Designing a minibinder for Dnd system-associated protein 4

The target is Dnd system-associated protein 4 from Halobacteria, or possibly one domain of it: MSTTARRLKTARFDIYRNMVLRTARKNDNVKVTDKNDYPFDTNYELFTAGLVLGFLRDDPRTESEGSYSQDFIQVNRVGGSSENEYREGIEFIYKLIELEHSDEDPDDSELWELALQYADAGVEAINQDISLKDEFDLLAFIDEADQKWEDRLEDVLVDQ

The starting binder has this sequence: MVKKIIEYFKEKGEELDDNSLYSIPLILQFILIVFKAQNGDEEDYKELKELYDEFYKEVKKKL

Predicted structure:
């Protein structure tokens, strides 16, 4: 039940192709000579960062539903499945989403769809910041998170 | 920058209620990913990683 429902998917594969080194090399046959053009090494890195940011903002990209790229799914099986370093973070946010919706009794498919929509929203925001500013402002992110996380998690952790 | 980040989270961890306990490792995971993506100093990355591991260990016990 839980093993095959949680594959990484995105409706924004164009962003992954432009920002993730291994994805640019494998899918587009691009010889990359400047690593700075591809700040993320793996899809897991970008997906995880996007998921955290999208969840924090409670801003799912609902347009993603039904629009997930088949090319992204295939690339993940080859390039992304061996990267366990960030998997714990993904599972942790998934658990928080599950706790948030526990009174609604949603199935894993619904919860994972929401996670995918959060990740796409966050990935869009990261891409916009890096494209506009040449870097993501981590101190500004900390300020935003400090303002938002208490309220974001209040309903999730009431009975803890 | 990294020293400011580490001091911030150590202080936040001292005043931690349950909400902050869960949020800190997620915030740190985002910081780690982006810091690495922006060619952050390797020794600073290791220091941030140790802080993340410390907080995440406590959260795993509750989930």
């Amino acid at each position: 039940m839980s093993t095959t429902a949680r594959r990484l998917k995105t409706a924004r594969f164009d962003i992954y192709r432009n920002m993730v080194l291994r994805t640019a090399r494998k899918n587009d046959n691009v010889k990359v000579t400047d690593k700075n053009d591809y700040p993320f090494d793996t899809n897991y890195e970008l997906f995880t960062a996007g998921l955290v940011l999208g969840f924090l903002r409670d801003d799912p990209r609902t347009e993603s539903e039904g629009s997930y790229s088949q090319d992204f799914i295939q690339v993940n099986r080859v390039g992304g499945s061996s990267e366990n370093e960030y998997r714990e973070g993904i599972e942790f946010i998934y658990k928080l989403i599950e706790l948030e919706h526990s009174d609604e009794d949603p199935d894993d498919s619904e919860l994972w769809e929401l996670a995918l929509q959060y990740a796409d929203a966050g990935v869009e925001a990261i891409n916009q910041d890096i494209s506009l500013k040449d870097e993501f402002d981590l101190l500004a992110f900390i300020d935003e998170a400090d303002q938002k996380w208490e309220d974001r998690l209040e309903d999730v952790l009431v009975d803890q | 920058m990294v020293k400011k980040i580490i001091e911030y989270f150590k202080e936040k961890g001292e005043e931690l209620d349950d909400n902050s306990l869960y949020s800190i490792p997620l915030i740190l995971q985002f910081i780690l990913i982006v810091f690495k993506a922006q060619n952050g100093d390797e020794e600073d990355y290791k220091e941030l990683k140790e802080l993340y591991d410390e907080f995440y260990k406590e959260v795993k016990k509750k989930l």

Every structure and every effect on binding described here comes from computation, not from experiment.

1. True or false: mutating the binder with Y22→L and Y45→M strengthens predicted binding? Y22, in helix 2, rests against target F92 and L157, while Y45, in helix 3, has no lasting contact. True, predicted binding improves. L22 keeps target L157 and trades F92 for L96, and binder N19 gains a hydrogen bond to the backbone of target L153. M45 stays clear of the target, so the likelier cause is leucine fitting this hydrophobic patch better. Both mutations carry forward into the best design so far.

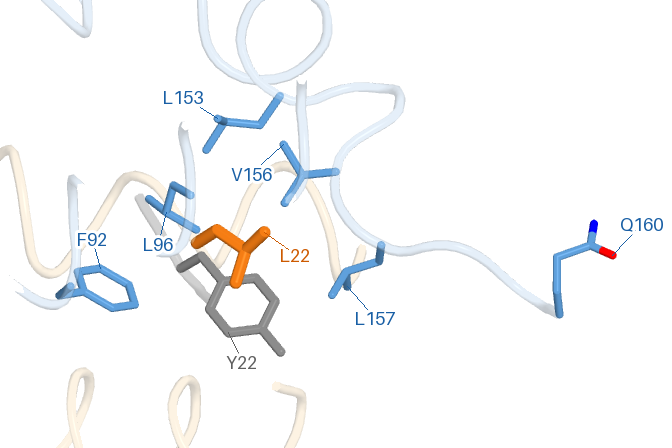
Y22→L among target F92, L96 and L157, with the old side chain gray, the new one orange and target residues blue. Dashes in these pictures mark polar contacts in a single prediction; the text counts only contacts that most of the models share.

2. If we introduce I5→V and Q29→D, should we expect the binder to improve? I5, in helix 1, touches target I142, and Q29, in helix 2, meets target T48 and G89. No, expect a steep decline. V5 still reaches I142, but D29 only grazes G89. Aspartate is shorter and brings a negative charge near target E85, which may be costly. We keep neither mutation.

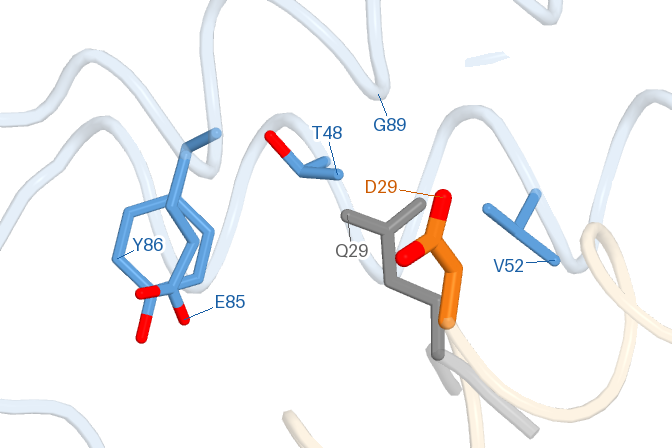
Q29→D with target T48, E85 and G89.

3. Does a variant with N19→S and I33→V gain or lose affinity against the best design so far? In helix 2, N19 hydrogen-bonds to the backbone of target L153 and E154, and I33 nestles among target F40, E45, T48, A49 and Y86. It loses a great deal of predicted affinity. S19 makes neither hydrogen bond, and V33 lets go of T48. Both replacements are probably too short, and both are dropped.

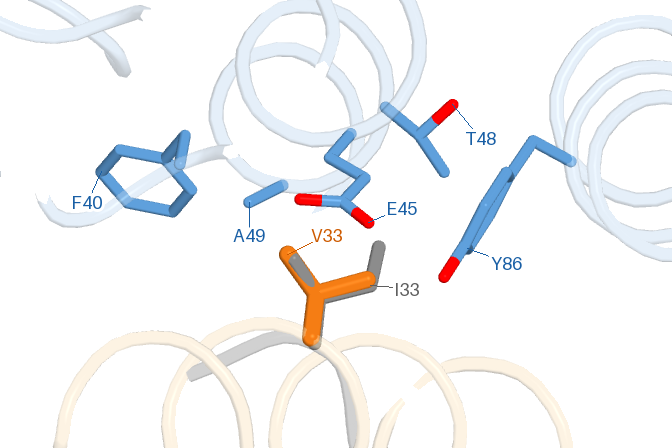
I33→V with target F40, E45, T48, A49 and Y86.

4. True or false: I5→V together with F35→W tightens predicted binding? I5 lies against target I142, and F35, in helix 2, against target L138. False; the prediction is much weaker. V5 retains its partner, while W35 hardly reaches L138. The larger ring may fit poorly, although valine at position 5 also features in the decline of step 2 and could share the blame. The pair is set aside.

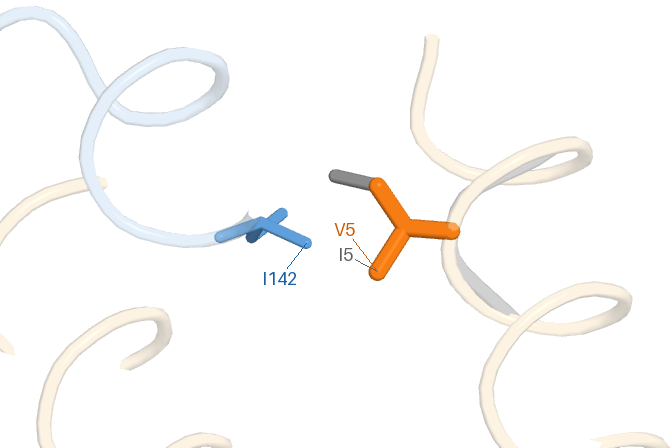
I5→V beside target I142.

5. Should we expect I27→V and F30→Q to help? Both sit in helix 2, where I27 touches target F141 and A145, and F30 is surrounded by target A49, V52, L53, I126, F136, L138 and F141. No, expect a severe decline. The model cannot place this binder reliably, so there are no new contacts to read. Putting a polar amide where an aromatic ring fills a hydrophobic pocket is the likelier problem. Neither change stays.

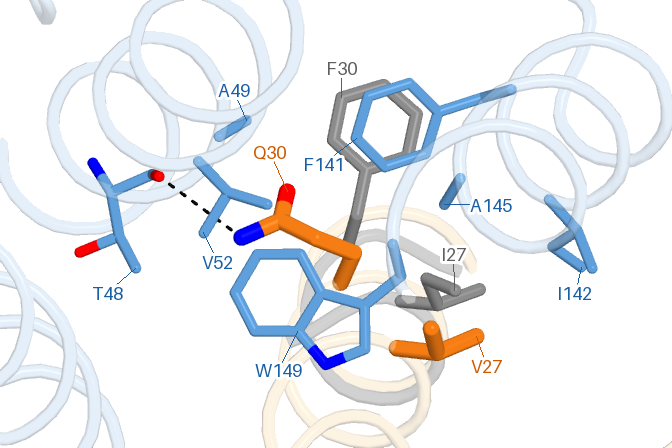
F30→Q and I27→V with target A49, V52, F141 and A145.

6. Which way does affinity move with S20→D and Q29→N? S20, early in helix 2, brushes target W149, and Q29 contacts target T48 and G89. Predicted affinity falls sharply. D20 has no stable partner, and N29 only skims T48 and G89. Asparagine is neutral, so charge alone is unlikely to explain this and step 2 together; a short polar side chain may simply be unsuited to position 29. We discard the variant.

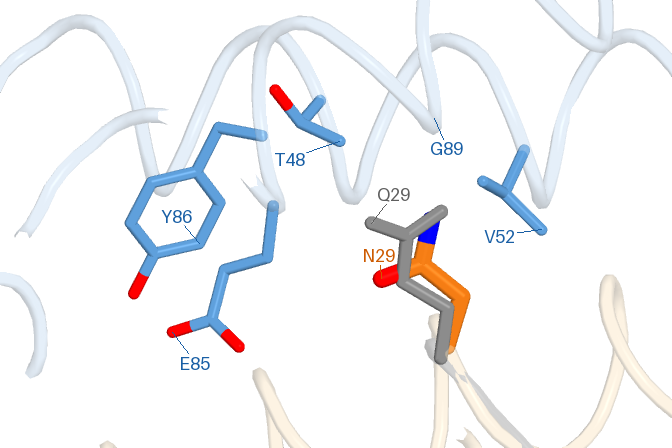
Q29→N with target T48 and G89.

7. True or false: L26→M with K49→Y strengthens modelled binding? L26, in helix 2, sits among target V52, F55, L56, I93 and L96, while K49, in helix 3, has no regular partner. False; modelled binding weakens. M26 loses L56 and L96, and Y49 makes only glancing contact with target E85. Unbranched methionine may fill this hollow less well than leucine. Neither is retained.

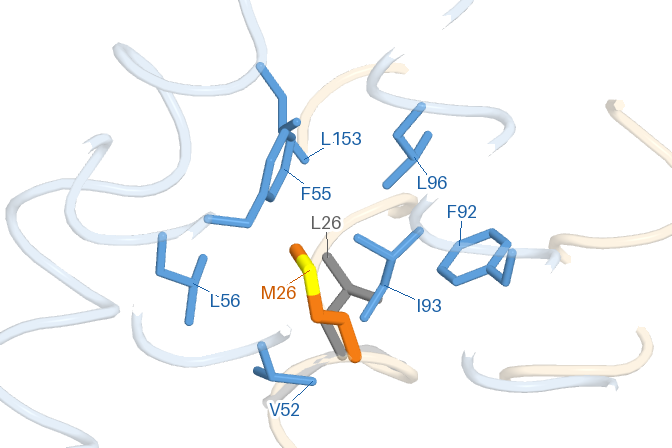
L26→M among target V52, F55, L56, I93 and L96.

8. Would K12→R and K36→E be expected to improve the binder? K12, in helix 1, forms a salt bridge with target D146, and K36, in helix 2, forms one with target E45. No, expect a large decline. R12 keeps D146 and adds a bridge to target E150, but E36 now sets its negative charge next to E45. Turning attraction into repulsion probably outweighs anything arginine offers, so both lysines remain.

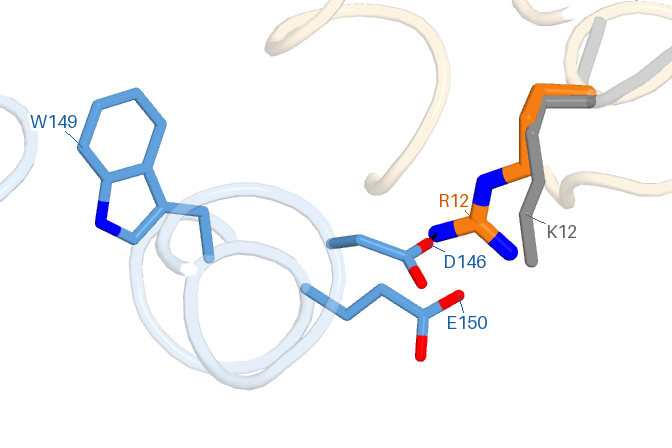
K12→R with target D146 and E150.

9. Is affinity gained or lost with L26→I and I33→L? L26 occupies the hollow around target V52, F55 and I93, and I33 the site around target F40, A49 and Y86. Much of the predicted affinity is lost. The binder shifts on the target, leaving I26 with only V52 and L33 with no consistent contact. Leucine and isoleucine are the same size, so the position of the branch appears to matter. The swap is rejected.

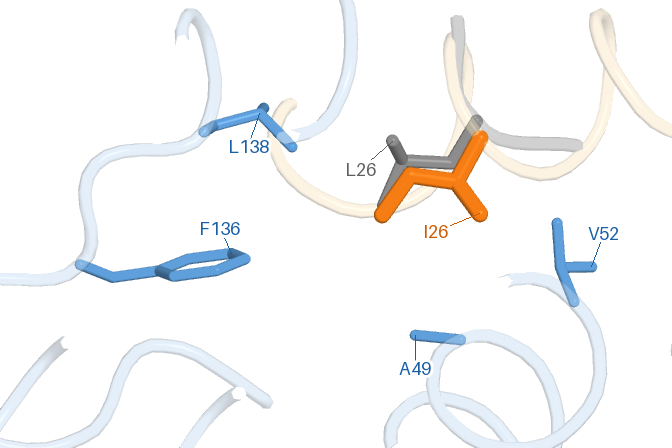
L26→I, with the old binder laid onto the new pose, and target A49, V52, F136 and L138.

10. True or false: predicted binding benefits from K12→S and I31→V? K12 pairs with target D146, and I31, in helix 2, leans on target L138, F141 and I142. False; it gets weaker. The salt bridge disappears, and V31 reaches only F141. Binder Q29 and K49 pick up polar contacts with target E85, but these seem not to repay the lost charge pair and hydrophobic cover. We keep K12 and I31.

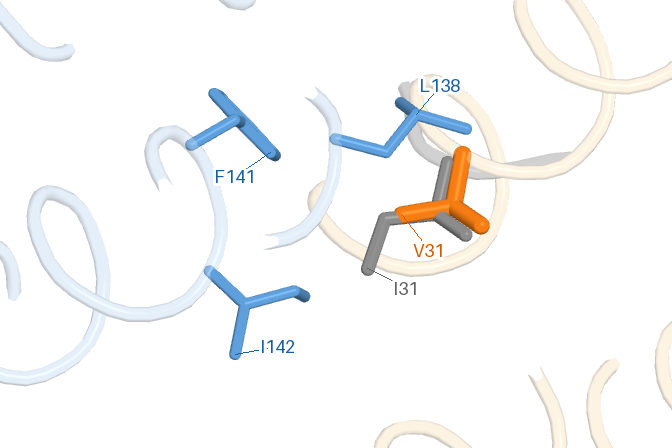
I31→V with target L138, F141 and I142.

11. If we combine L16→Y with L26→I, should we expect an improvement? L16, in the loop before helix 2, has no persistent target contact, and L26 touches target V52, F55, L56, I93 and L96. No, expect a decline. Y16 just brushes target D146, while I26 gains target F92 but gives up F55, L56 and L96. The drop is milder than in step 9, hinting that I33→L adds to the damage there. This pair is also dropped.

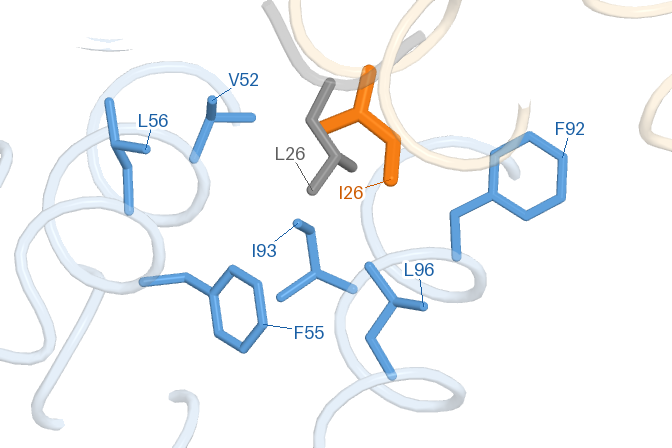
L26→I among target V52, F55, L56, F92, I93 and L96.

12. Does affinity rise or fall with L26→A and K49→M? L26 fills its hydrophobic hollow in the target, while K49 holds no fixed partner. It falls in the prediction. A26 makes only faint contact with target V52, L56, F92 and I93, and M49 finds no partner either. A lone methyl group probably leaves the hollow underfilled. The best design so far stands.

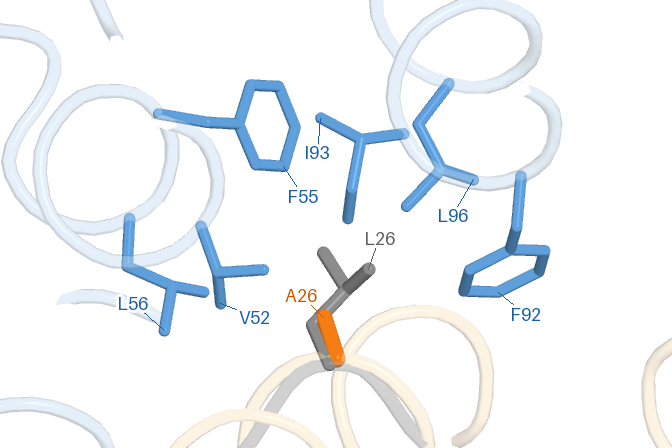
L26→A among target V52, L56, F92 and I93.

13. True or false: L22→F and L26→F give stronger computed binding? These leucines lie a turn apart and both touch target L96, with L22 also meeting target L157 and L26 meeting target V52, F55, L56 and I93. False; computed binding is far weaker. No trustworthy arrangement of the complex emerges. The starting design accommodates a ring at position 22, so crowding at 26, or between the adjacent rings, is a plausible cause. Both leucines stay.

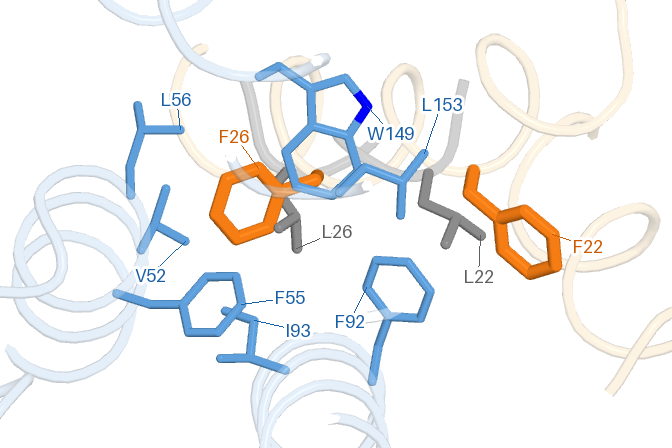
L26→F and L22→F with target V52, F55, F92 and W149.

14. Should M1→Y and Y8→F be expected to make a better binder? M1, at the chain's tip, touches target L139, while Y8, in helix 1, rests on target I142 and D146 and hydrogen-bonds to the latter. No, expect a marked decline. Y1 and F8 keep the same neighbors, but phenylalanine has no hydroxyl to offer D146. That missing bond may matter, as may binder N19 losing its hold on target L153 and E154. Neither mutation is adopted.

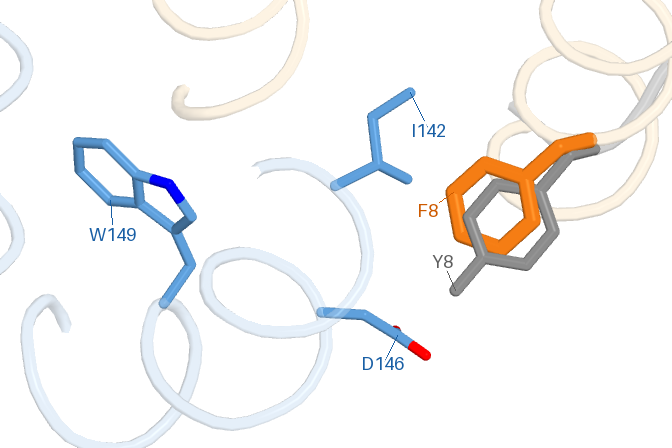
Y8→F with target I142 and D146.

15. Does the variant carrying V34→I and F35→Y lose or gain affinity? Both residues sit late in helix 2 and touch target L138. It loses predicted affinity. Y35 keeps L138, and I34 extends to target F40, I126 and F136 as well, while binder N19 loses its hydrogen bond to target L153. The local contacts do not explain the result, a reminder that touching more need not mean fitting better. We leave both out.

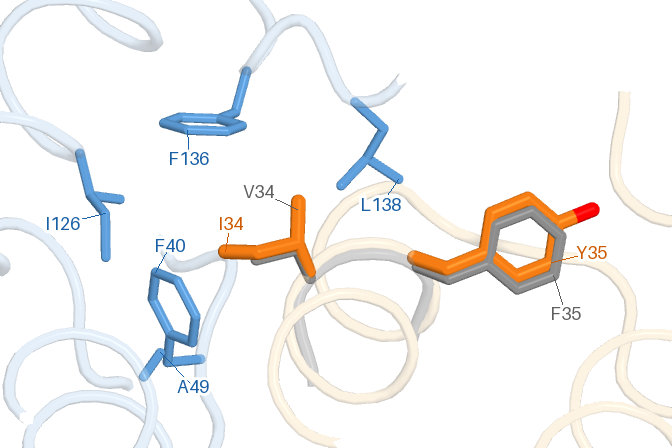
V34→I and F35→Y with target F40, I126, F136 and L138.

16. True or false: A37→N plus Q38→R improves modelled binding? At the end of helix 2, A37 tucks against target P39 and F40, while Q38 touches target E135 and F136 and hydrogen-bonds to the F136 backbone. False; modelled binding drops steeply. The binder's placement becomes uncertain. Asparagine may be too large and polar for alanine's niche, or arginine may disrupt the backbone bond. Neither goes forward.

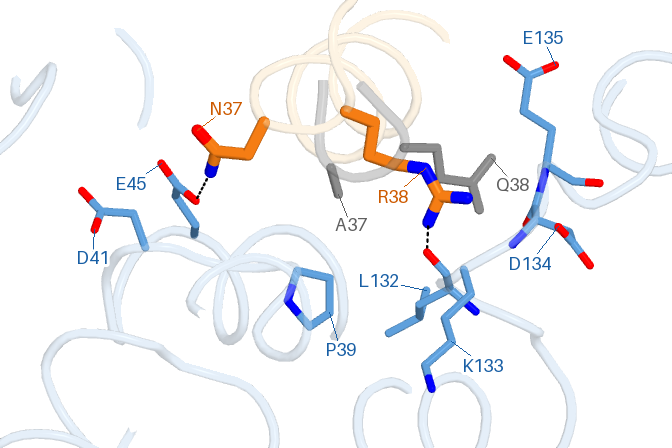
A37→N and Q38→R with target P39, D134 and E135.

17. If we make L22→V and I27→M, should we expect progress? L22 contacts target L96 and L157, and I27 contacts target F141 and A145. No, expect a decline. M27 keeps its partners and adds target W149, but V22 exchanges its own for target F92, and binder N19 loses its bond to target L153. Valine may be too short to support this end of the interface. The variant is set aside.

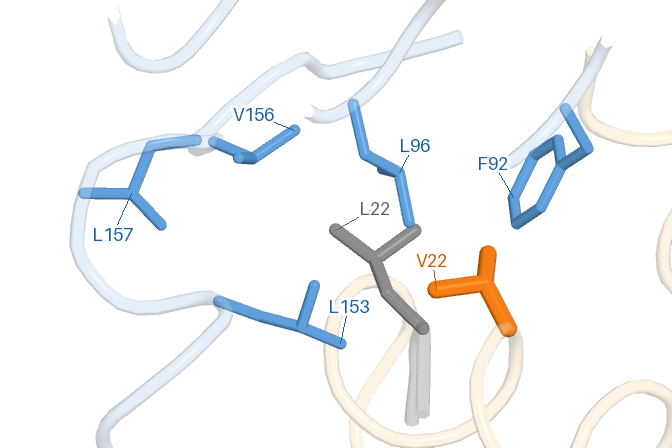
L22→V with target F92, L96 and L157.

18. Do Q29→L and L63→V cost affinity or add to it? Q29 meets target T48 and G89, and L63, the binder's last residue, touches target F92. They add predicted affinity. L29 lies against T48 and target E85, and V63 reaches target K95 and L99 as well as F92. Binder Y52 also gains a hydrogen bond to target E88, though a few hydrophobic contacts elsewhere slip. Nonpolar bulk may suit position 29, but V63 could equally deserve credit. Both mutations enter the best design so far.

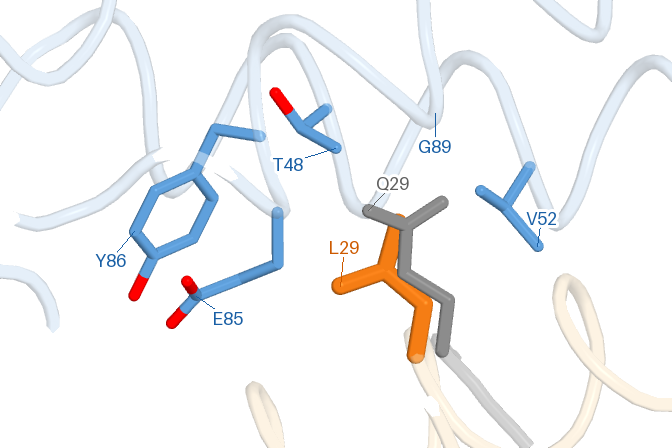
Q29→L with target T48, E85 and G89.

19. True or false: K4→R and P25→V strengthen predicted binding? K4, in helix 1, has no lasting target contact, and P25, in helix 2, lightly touches target F92. False; predicted binding is much weaker. R4 remains unpaired and V25 meets F92 more fully, but binder Y52 loses its bond to target E88. These changes seem small for such a drop; perhaps proline shapes the helix usefully. Both mutations are discarded.

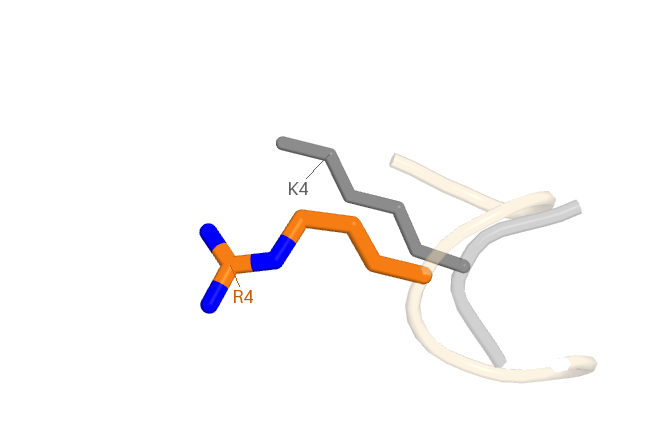
K4→R, with no target residue near enough to be drawn.

The best design overall comes from step 18. It carries Y22→L, Q29→L, Y45→M and L63→V, and is predicted to bind far better than the start, with a confidently modelled interface: MVKKIIEYFKEKGEELDDNSLLSIPLILLFILIVFKAQNGDEEDMKELKELYDEFYKEVKKKV

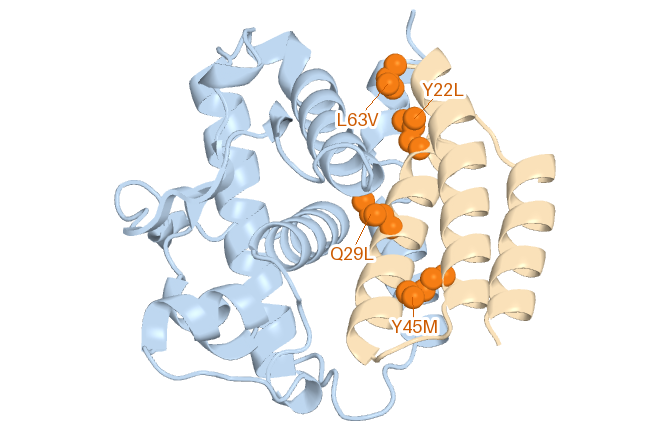
The whole final complex, with the target pale blue, the binder pale orange and side chains that differ from the start as orange spheres.

What does this target want? Since every step changes a pair of residues, individual preferences are inferences, but the predictions favor a closely fitted hydrophobic face on binder helix 2. F30 fills the pocket of target A49, V52, L53, F136 and F141. Leucine suits binder positions 22 and 26 near target F92, and position 29 beside target T48. Isoleucine suits positions 27 and 31 against target F141, and position 33 against target F40 and Y86, with a small alanine at 37.

Around that face, the predictions favor binder K12 and K36 opposite target D146 and E45, the hydroxyl of Y8 bonded to target D146, and the amides of N19 and Q38 bonded to target backbone. Helix 3 and the tail add binder K49 and Y52 at target E85 and E88, and V63 near target F92.

They disfavor a negative charge facing target E45, short polar residues at binder position 29, glutamine at 30, and trimming, enlarging or rebranching the well-fitted hydrophobic side chains, even when the substitution looks conservative.